# Mutating an antibody Fv against PqqD

The target was the pyrroloquinoline quinone biosynthesis peptide chaperone PqqD, from Pseudomonadota.

Target sequence: MDNESSAPDQPTLHRAFHVNSHYRLQWEEAQQCHVLLYPEGMVRLSATATEILQRCLEPVTLSALVTRLCAAFADAPADVIAQDVEEFVADALQQGWLVDAG

Starting Fv, with heavy chain (HC) and light chain (LC) each numbered sequentially: VH: QVQLVQSGGGVVQPRRSLRLSCAASGFTFSNLAMHWVRQAPGKGLEWVAVIGHDGSKKYYADSVKGRFTVSRDNSKNTLYLQMNSLRAEDTSVYYCAREFEIIDYNTNTENFLATWGQGTLVTVSS VL: QPVLTQPPSASGSPGQRVTISCSGSSSIFDGSGVNWYQQLPGTAPKLLIYSYSNRPSGVPDRFSGSKSGTSASLAISGLQSEDEAVYYCAAKESSGEYIRVFGGGTKLTVL

The two are predicted to dock like this:
């Protein structure tokens, strides 16, 4: 009897993403906040968006990102952090601020 | 580098026509509204026209409405101003200008004229 | 026919501080704010200040802007001879995102 006929699947591959190189994440003194700067303009970032994007400068998966943010903000409910990060990442991918690492 | 390079100016007689061009580079031209602003000799700046990013919205100053047409060709990254029925009071340096946008995440967008072309002189004289 | 009103001229000596005013109706000042442009002789306008008080990268910090009610101000501290130019305020018309209005300009003379 072969349990190995359904041998454990390979780990589910999580797609990684990172900040699109079209944008530059930087502090903007005139705005008193971080921005994503690009040739057509800038995107002003909240403190929360900045914390997320700073951790996406190198390729990262959604699960790793959520884990890191939960560790950094231990006083906040983990399910709230996860939902906010997932929502932000989905929007940022749609806007082209984040791109798949391929 | 963001750059707007203008052409098409000159001396024309009243009631004739002239077309100005403004070639854009260094940014995604099709994402932004574009403007024309003019300046008569010794006078201040006068806003002339705007065209939305896709060309579907156009607005004009009352002084040029019905005579001037703004247009754009997004495949050539070029903005145009067709000036018909020219009058002596249309004599000006004409500037193209592009918007720079500030997007406040999840809320407001601000726009202002940041980059200007070098200007093109149009002289209307008999 | 929105109007932005500026004094036609201003003057100051090197090292002094000069303030240029820009006033208008509430319909103009309800919008996204007032921008300031510098036009040196024979050149295109250059953005100095946007949204009343924000200074783009590369503009010296001796240029500053402020708002009070339906009035905006451009201040130039540590005045230099190269600041001699015409200064324009500009805004959006409050009912439209596309239409722009310019002030008449203020010719600054450095004595």
């Amino acid at each position: 009897m072969d349990n190995e006929s359904s041998a454990p699947d390979q780990p589910t591959l999580h797609r990684a993403f990172h900040v699109n190189s079209h944008y530059r994440l930087q502090w903007e003194e005139a705005q008193q906040c971080h921005v994503l700067l690009y040739p057509e303009g800038m995107v002003r970032l909240s403190a929360t968006a900045t914390e997320i994007l700073q951790r996406c400068l190198e390729p990262v998966t959604l699960s790793a990102l959520v884990t890191r943010l939960c560790a950094a903000f231990a006083d906040a409910p983990a399910d709230v952090i996860a939902q906010d990060v997932e929502e932000f990442v989905a929007d940022a991918l749609q806007q082209g601020w984040l791109v798949d690492a391929g | 580098q963001v750059q707007l390079v203008q052409s098409g100016g000159g001396v024309v007689q009243p009631r004739r026509s002239l077309r100005l061009s403004c070639a854009a580079s260094g940014f995604t031209f099709s994402n932004l509204a574009m403007h024309w602003v003019r300046q008569a000799p010794g006078k201040g700046l006068e806003w002339v026209a705007v065209i939305g990013h896709d060309g579907s919205k156009k607005y004009y100053a009352d002084s040029v409405k019905g005579r001037f047409t703004v247009s754009r060709d997004n495949s050539k990254n070029t903005l145009y101003l067709q000036m018909n029925s020219l009058r002596a009071e249309d004599t000006s340096v004409y500037y193209c200008a592009r918007e720079f946008e500030i997007i406040d995440y999840n809320t407001n967008t601000e726009n202002f004229l940041a980059t200007w072309g070098q200007g093109t002189l149009v002289t209307v004289s008999s | 026919q929105p109007v932005l009103t500026q004094p036609p001229s201003a003057s100051g000596s090197p090292g002094q501080r000069v303030t240029i005013s820009c006033s208008g109706s509430s319909s103009i000042f309800d919008g996204s704010g007032v921008n300031w442009y510098q036009q040196l002789p024979g050149t295109a306008p250059k953005l100095l200040i946007y949204s009343y008080s924000n200074r783009p990268s590369g503009v010296p910090d001796r240029f500053s802007g402020s708002k009070s009610g339906t009035s905006a101000s451009l201040a130039i501290s540590g005045l230099q001879s190269e600041d001699e130019a015409v200064y324009y305020c500009a805004a959006k018309e409050s009912s439209g995102e596309y239409i722009r209005v310019f002030g008449g300009g203020t010719k600054l003379t450095v004595l």

All structures and outcomes were computed rather than measured, with each effect drawn from a comparison of predicted interfaces.

## CDR-H3 and the light-chain framework

Round 1 tested HC I103V + LC Y50I. HC I103, in CDR-H3, formed backbone hydrogen bonds with target M42 and R44 and rested against target V43, while framework residue LC Y50 hydrogen-bonded to target Q31. The variant's predicted affinity decreased from that of the starting design. It could not be placed reliably on the target, so the cost of shortening the isoleucine or removing the tyrosine remained unknown.

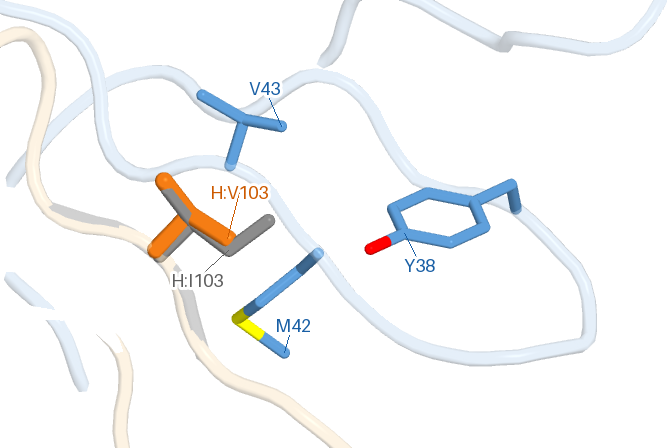
HC I103V, with the old side chain gray, the new one orange, and target Y38, M42 and V43 blue. Only one of the repeated predictions is pictured each time, with dashes for its possible hydrogen bonds; a bond that most other predictions lack is treated as absent in the text.

Round 2 tried HC G26I + LC Y50L, replacing a CDR-H1 glycine that grazed target P39 and the tyrosine bonded to target Q31. Modeling suggested looser binding than the running best. No dependable binding geometry emerged, but leucine, like isoleucine, lacks a side-chain hydrogen-bonding group, which may have contributed.

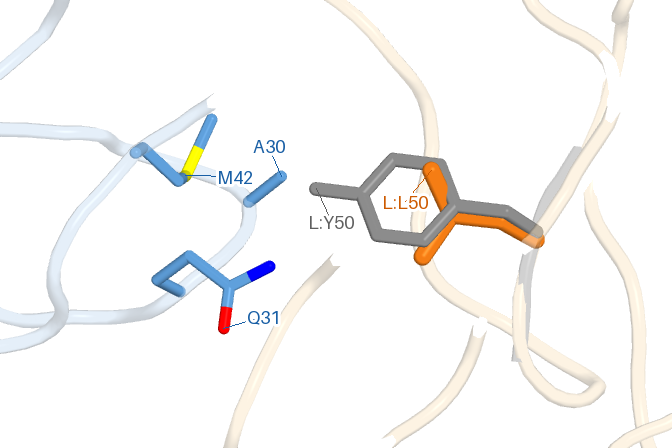
LC Y50L laid onto the earlier design's pose, with target A30, Q31 and M42.

Round 3 combined HC F100L + HC D104S + LC Y50K. HC F100 lay across target E40, G41 and M42, HC D104 formed a salt bridge with target R44, and LC Y50 bonded to target Q31. One would expect this variant to bind more weakly than the running best. Its placement was uncertain, and the loss of either ring or of the negative charge could have been responsible.

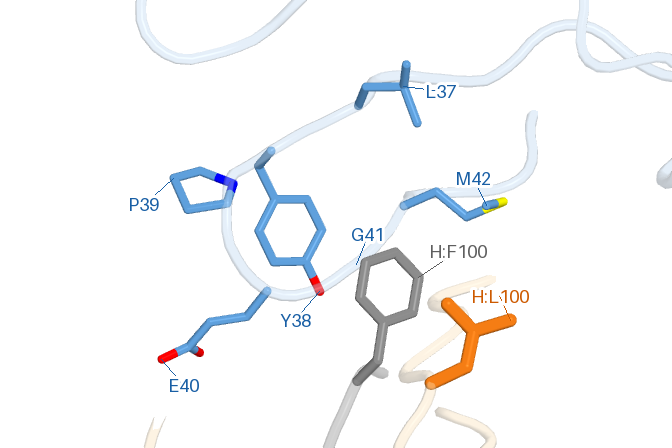
HC F100L beside target residues L37 through M42.

Round 4 introduced HC N108G + HC N111T at CDR-H3 positions with no persistent target contact. Predicted binding was judged far better, and the variant became the running best. Neither new residue engaged the target, although HC D104 now nestled against target R44 and HC Y105 left target F88. An indirect effect on loop shape was plausible, since glycine allows unusual backbone turns, but neither mutation was tested alone.

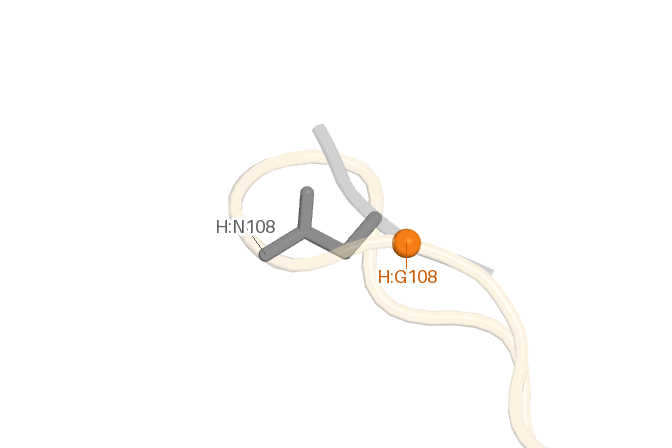
HC N108G, with no target residue near enough to be drawn.

## CDR-L2 and the heavy-chain loops

Round 5 tested HC N31K + HC I103F + LC N54V. HC N31 brushed target E40, HC I103 paired with the target strand beside V43, and LC N54, in CDR-L2, leaned on target A30. Predicted affinity was roughly maintained, and the running best stayed. HC F103 kept the backbone bonds but met target W97 instead of V43, LC V54 still touched target A30, and HC K31 had no steady partner. Backbone pairing apparently survived a larger hydrophobic side chain.

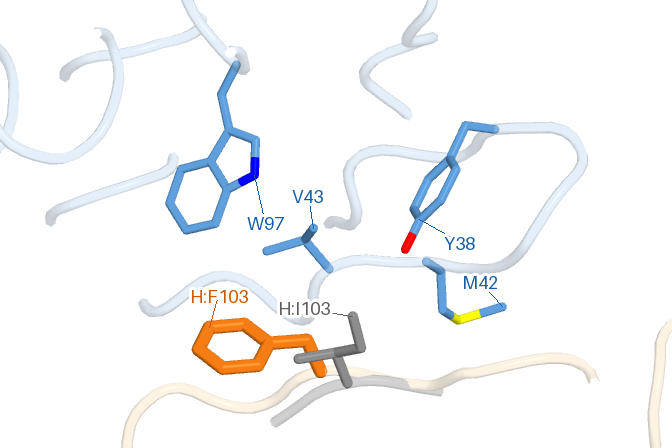
HC I103F with target Y38, M42, V43 and W97.

Round 6 made HC G52W + HC R98S + HC N106E + LC N54S. Only two of the old residues held steady contacts: HC R98 hydrogen-bonded to the backbone of target P39, and LC N54 rested on target A30. The modeled complex suggested tighter binding, and all four mutations were carried forward. None of the new HC residues engaged the target, and LC S54 only skimmed target A30 and Q31. However, HC N31 gained a hydrogen bond to target E40, perhaps because the loops had resettled.

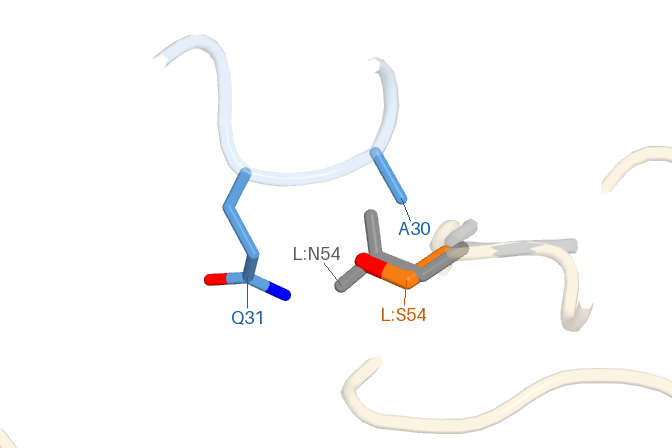
LC N54S near target A30 and Q31.

Round 7 tried HC L32I + LC Y98S + LC I99P. HC L32, in CDR-H1, lay against target E40, whereas the two CDR-L3 residues had no lasting target contact. The variant was expected to bind more tightly and became the running best. HC I32 still met target E40, the new LC residues stayed clear, and HC T28 lost a hydrogen bond to target E40 while keeping its backbone one. These contacts did not explain the gain.

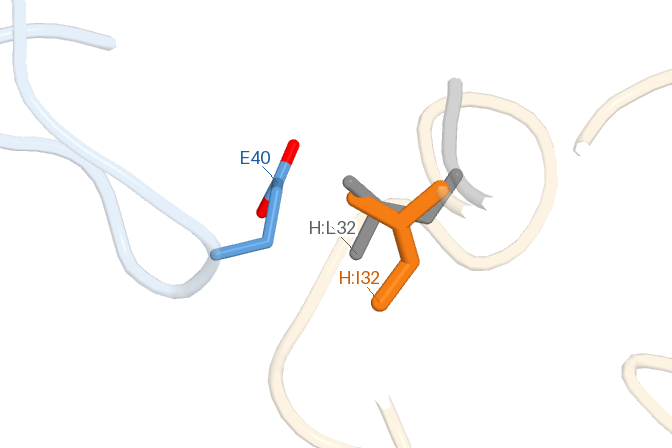
HC L32I beside target E40.

Round 8 combined HC N31L + HC I102W + LC R55S. HC N31 hydrogen-bonded to target E40, HC I102 sat among target Q31, M42 and R44, and LC R55 grazed target A30. Computed binding was judged far worse than that of the running best. HC L31 lost target E40, and although HC W102 also reached target V35, the hydrogen bonds from HC E101 to target Y38 and from LC Y50 to target Q31 disappeared. The bulky indole may have displaced its neighbors, at a cost that new contacts elsewhere did not repay.

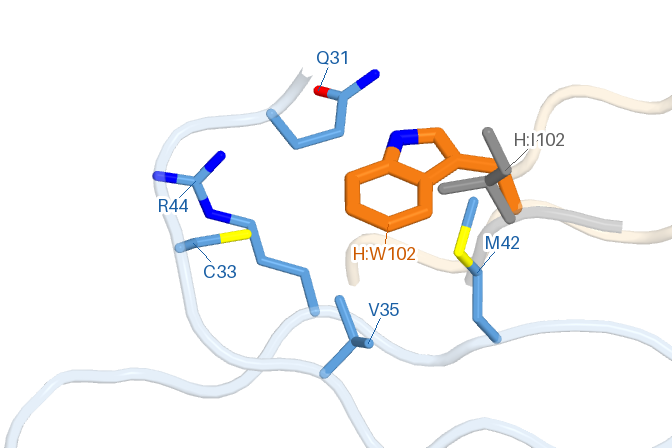
HC I102W with target Q31, C33, V35, M42 and R44.

## Around target Y38, P39 and E40

Round 9 tested HC N31D + HC F100I + LC R55S, altering the amide bonded to target E40, the ring covering target E40 to M42, and the arginine near target A30. Predicted affinity decreased sharply. HC D31 touched target P39 but brought a negative charge close to target E40, HC I100 made only glancing contacts, and HC F27 lost target P39 and E40. Charge repulsion and loss of the flat aromatic surface were both likely contributors.

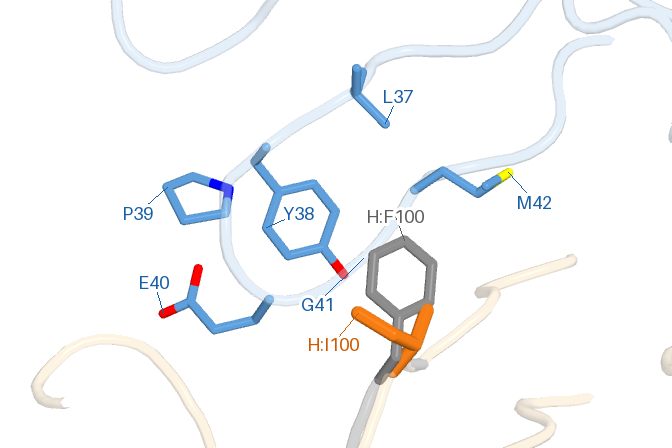
HC F100I beside target residues L37 through M42.

Round 10 made HC F27Y + HC D104E + LC R55N. HC F27 rested against target P39 and E40, HC D104 paired with target R44, and LC R55 brushed target A30. The modeled complex suggested much looser binding than the running best. HC E104 kept the salt bridge and LC N55 the faint contact, but HC Y27 lost target P39, and CDR-H3 lost some packing against target Q31 and V43. Even an added hydroxyl or methylene may have upset a close fit.

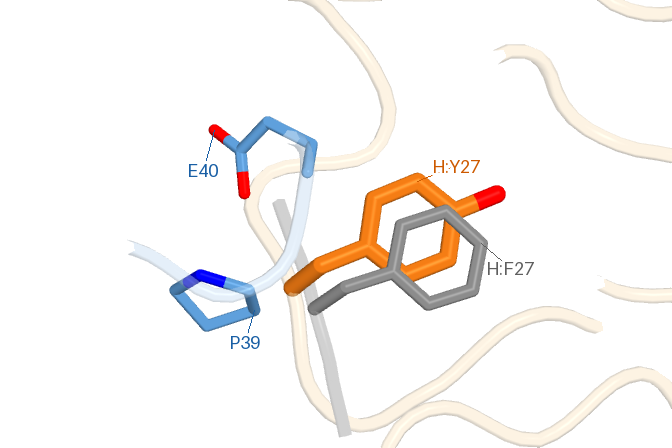
HC F27Y with target P39 and E40.

Round 11 tried HC E101D + HC Y105K. HC E101 hydrogen-bonded to target Y38 and paired its backbone with target E40 and M42; HC Y105 lay against target V43 and W97 and bonded to target Q95. One would expect weaker binding than the running best. HC D101 retained only the backbone bonds, and HC K105 merely grazed target D91. Aspartate was probably too short to reach target Y38, and lysine a poor substitute for a ring on a hydrophobic patch.

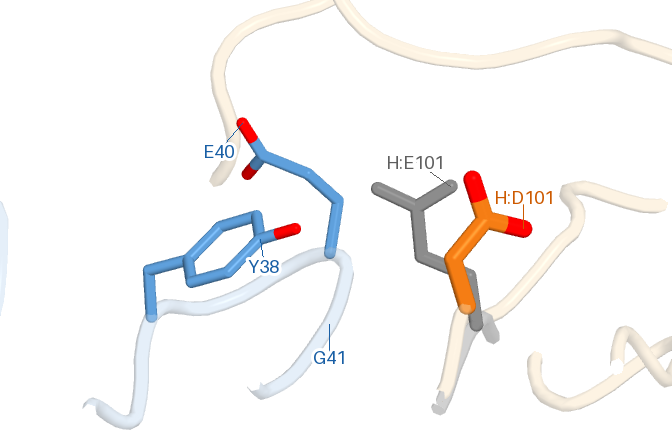
HC E101D with target Y38, E40 and G41.

## The light-chain loops and target R44

Round 12 introduced LC P56A + LC K92Q, in CDR-L2 and CDR-L3, where neither old residue steadily touched the target. Predicted binding was judged worse. The replacements also stayed clear. LC S51 and LC S54 gained hydrogen bonds to target Q31, while the HC lost contacts with target P39 and E40, suggesting an unfavorable shift of the whole Fv.

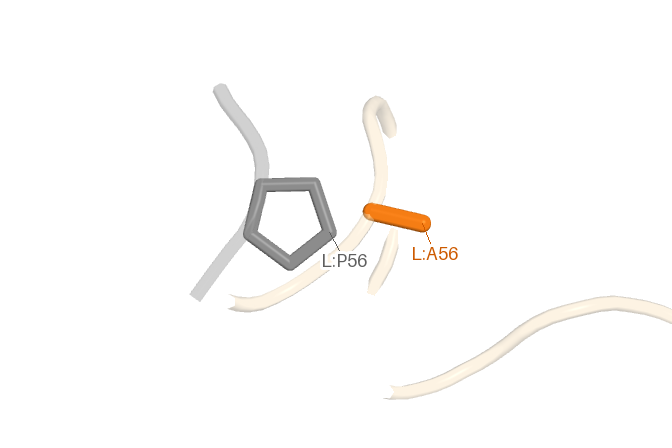
LC P56A, with no target residue near enough to be drawn.

Round 13 combined HC D104S + HC T107A + LC S54R. HC D104 held target R44, HC T107 had no regular partner, and LC S54 skimmed target A30 and Q31. Predicted affinity fell far below that of the running best. No reliable complex emerged, but serine could not have supplied the salt bridge, a possible cause shared with round 3.

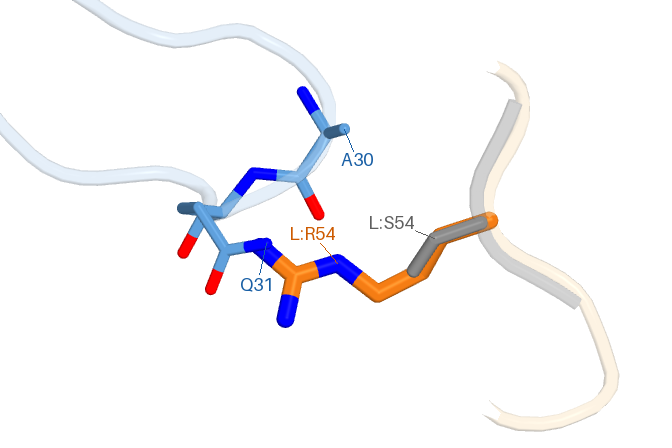
LC S54R laid onto the earlier design's pose, with target A30 and Q31.

## CDR-H1 and the paired strands

Round 14 tested HC T28K + HC I32R + HC E101H. All three old residues contacted target E40, and HC E101 also bonded to target Y38 and M42. Modeling suggested much looser binding. Positive charges might have seemed suited to target E40, but its existing partners used hydrogen bonds and close packing, which these larger side chains may have disrupted. Without a trustworthy pose, this remained conjecture.

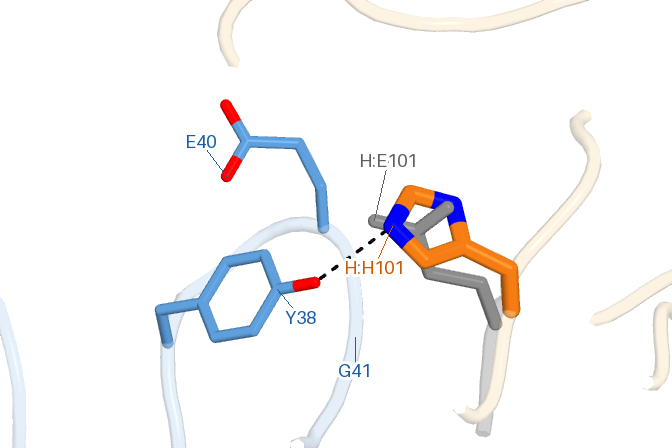
HC E101H with target Y38, E40 and G41.

Round 15 made HC F27Y + HC N31T + HC D104Y, changing the ring against target P39 and E40, the amide bonded to target E40, and the acid paired with target R44. The variant was expected to bind far more weakly than the running best. HC T31 kept a hydrogen bond, but HC Y27 disengaged and HC Y104 touched target R44 without pairing charges. These losses probably outweighed the new contacts made by HC Y105.

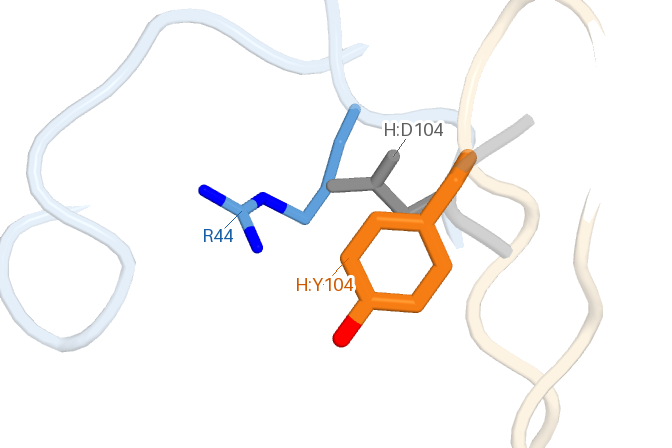
HC D104Y beside target R44.

Round 16 tried HC G26P + LC S54Q. The glycine lightly touched target P39, and the serine target A30 and Q31. Computed binding was judged worse. LC Q54 remained marginal and HC P26 had no stable contact. HC F27 lost target E40, and HC T28 exchanged its backbone bond to that residue for a side-chain one. Proline's rigidity may have distorted CDR-H1.

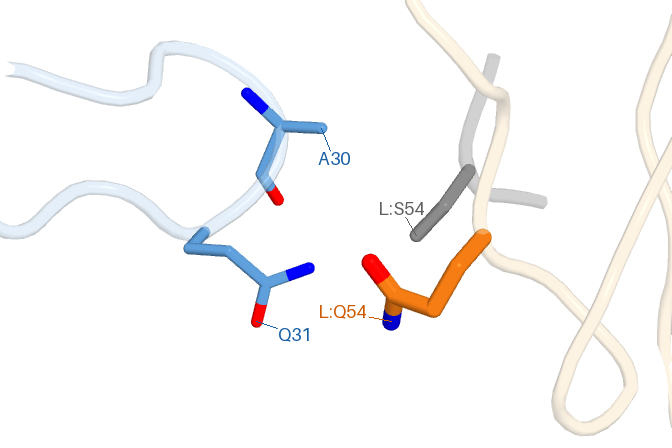
LC S54Q near target A30 and Q31.

Round 17 tested HC I103L + LC Y50V, at the strand-pairing residue beside target V43 and the tyrosine bonded to target Q31. Predicted affinity decreased greatly. HC L103 preserved its contacts, whereas LC V50 made none; HC N31 also lost its bond to target E40, and HC Y105 left target V43. The missing tyrosine was a plausible cause, as every variant lacking it fared worse, though it was never replaced alone.

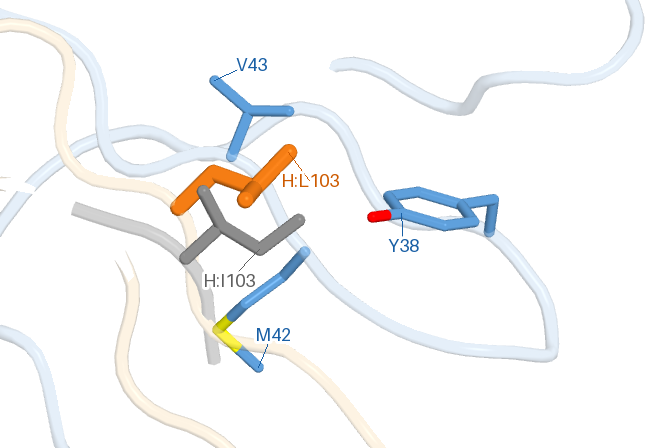
HC I103L with target Y38, M42 and V43.

## The whole interface

The best design was the round 7 variant, carrying HC L32I + HC G52W + HC R98S + HC N106E + HC N108G + HC N111T + LC N54S + LC Y98S + LC I99P. Its interface was modeled with confidence, and its predicted binding was far better than that of the starting Fv.

Final sequence: VH: QVQLVQSGGGVVQPRRSLRLSCAASGFTFSNIAMHWVRQAPGKGLEWVAVIWHDGSKKYYADSVKGRFTVSRDNSKNTLYLQMNSLRAEDTSVYYCASEFEIIDYETGTETFLATWGQGTLVTVSS VL: QPVLTQPPSASGSPGQRVTISCSGSSSIFDGSGVNWYQQLPGTAPKLLIYSYSSRPSGVPDRFSGSKSGTSASLAISGLQSEDEAVYYCAAKESSGESPRVFGGGTKLTVL

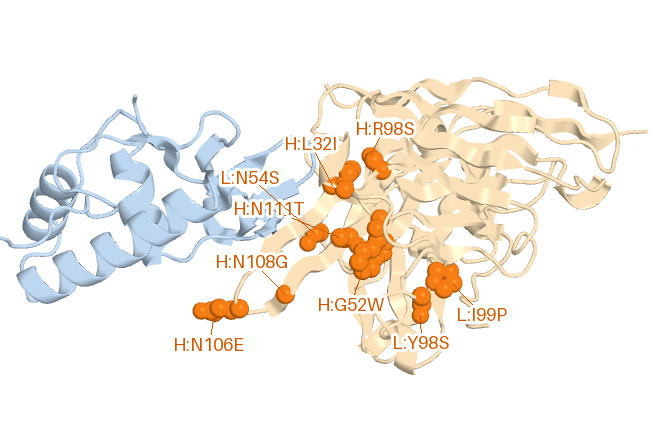
The final complex, with the target pale blue, the binder pale orange, and side chains that differ from the start as orange spheres.

The predictions favored a CDR-H3 that paired its backbone with target E40, M42 and R44. Its preferred side chains were an aromatic ring at HC 100, a glutamate long enough to reach target Y38 at HC 101, a modest hydrophobic group at HC 102, an aspartate facing target R44 at HC 104, and a tyrosine against target V43 and W97 at HC 105. HC 103 appeared to accept isoleucine or phenylalanine. On the flanks, the models favored HC F27 against target P39, the HC T28 backbone and uncharged HC N31 and HC I32 around target E40, and LC Y50 bonded to target Q31.

Predicted gains came from combinations that changed mostly peripheral positions and left HC 100 to 105 intact. The models disfavored combinations that put an acid at HC 31, added bulk at HC 27 or HC 102, stiffened HC 26, altered HC E101 or HC D104, or removed the contacting aromatic rings. Because mutations always came in groups, each single-position preference remained an inference.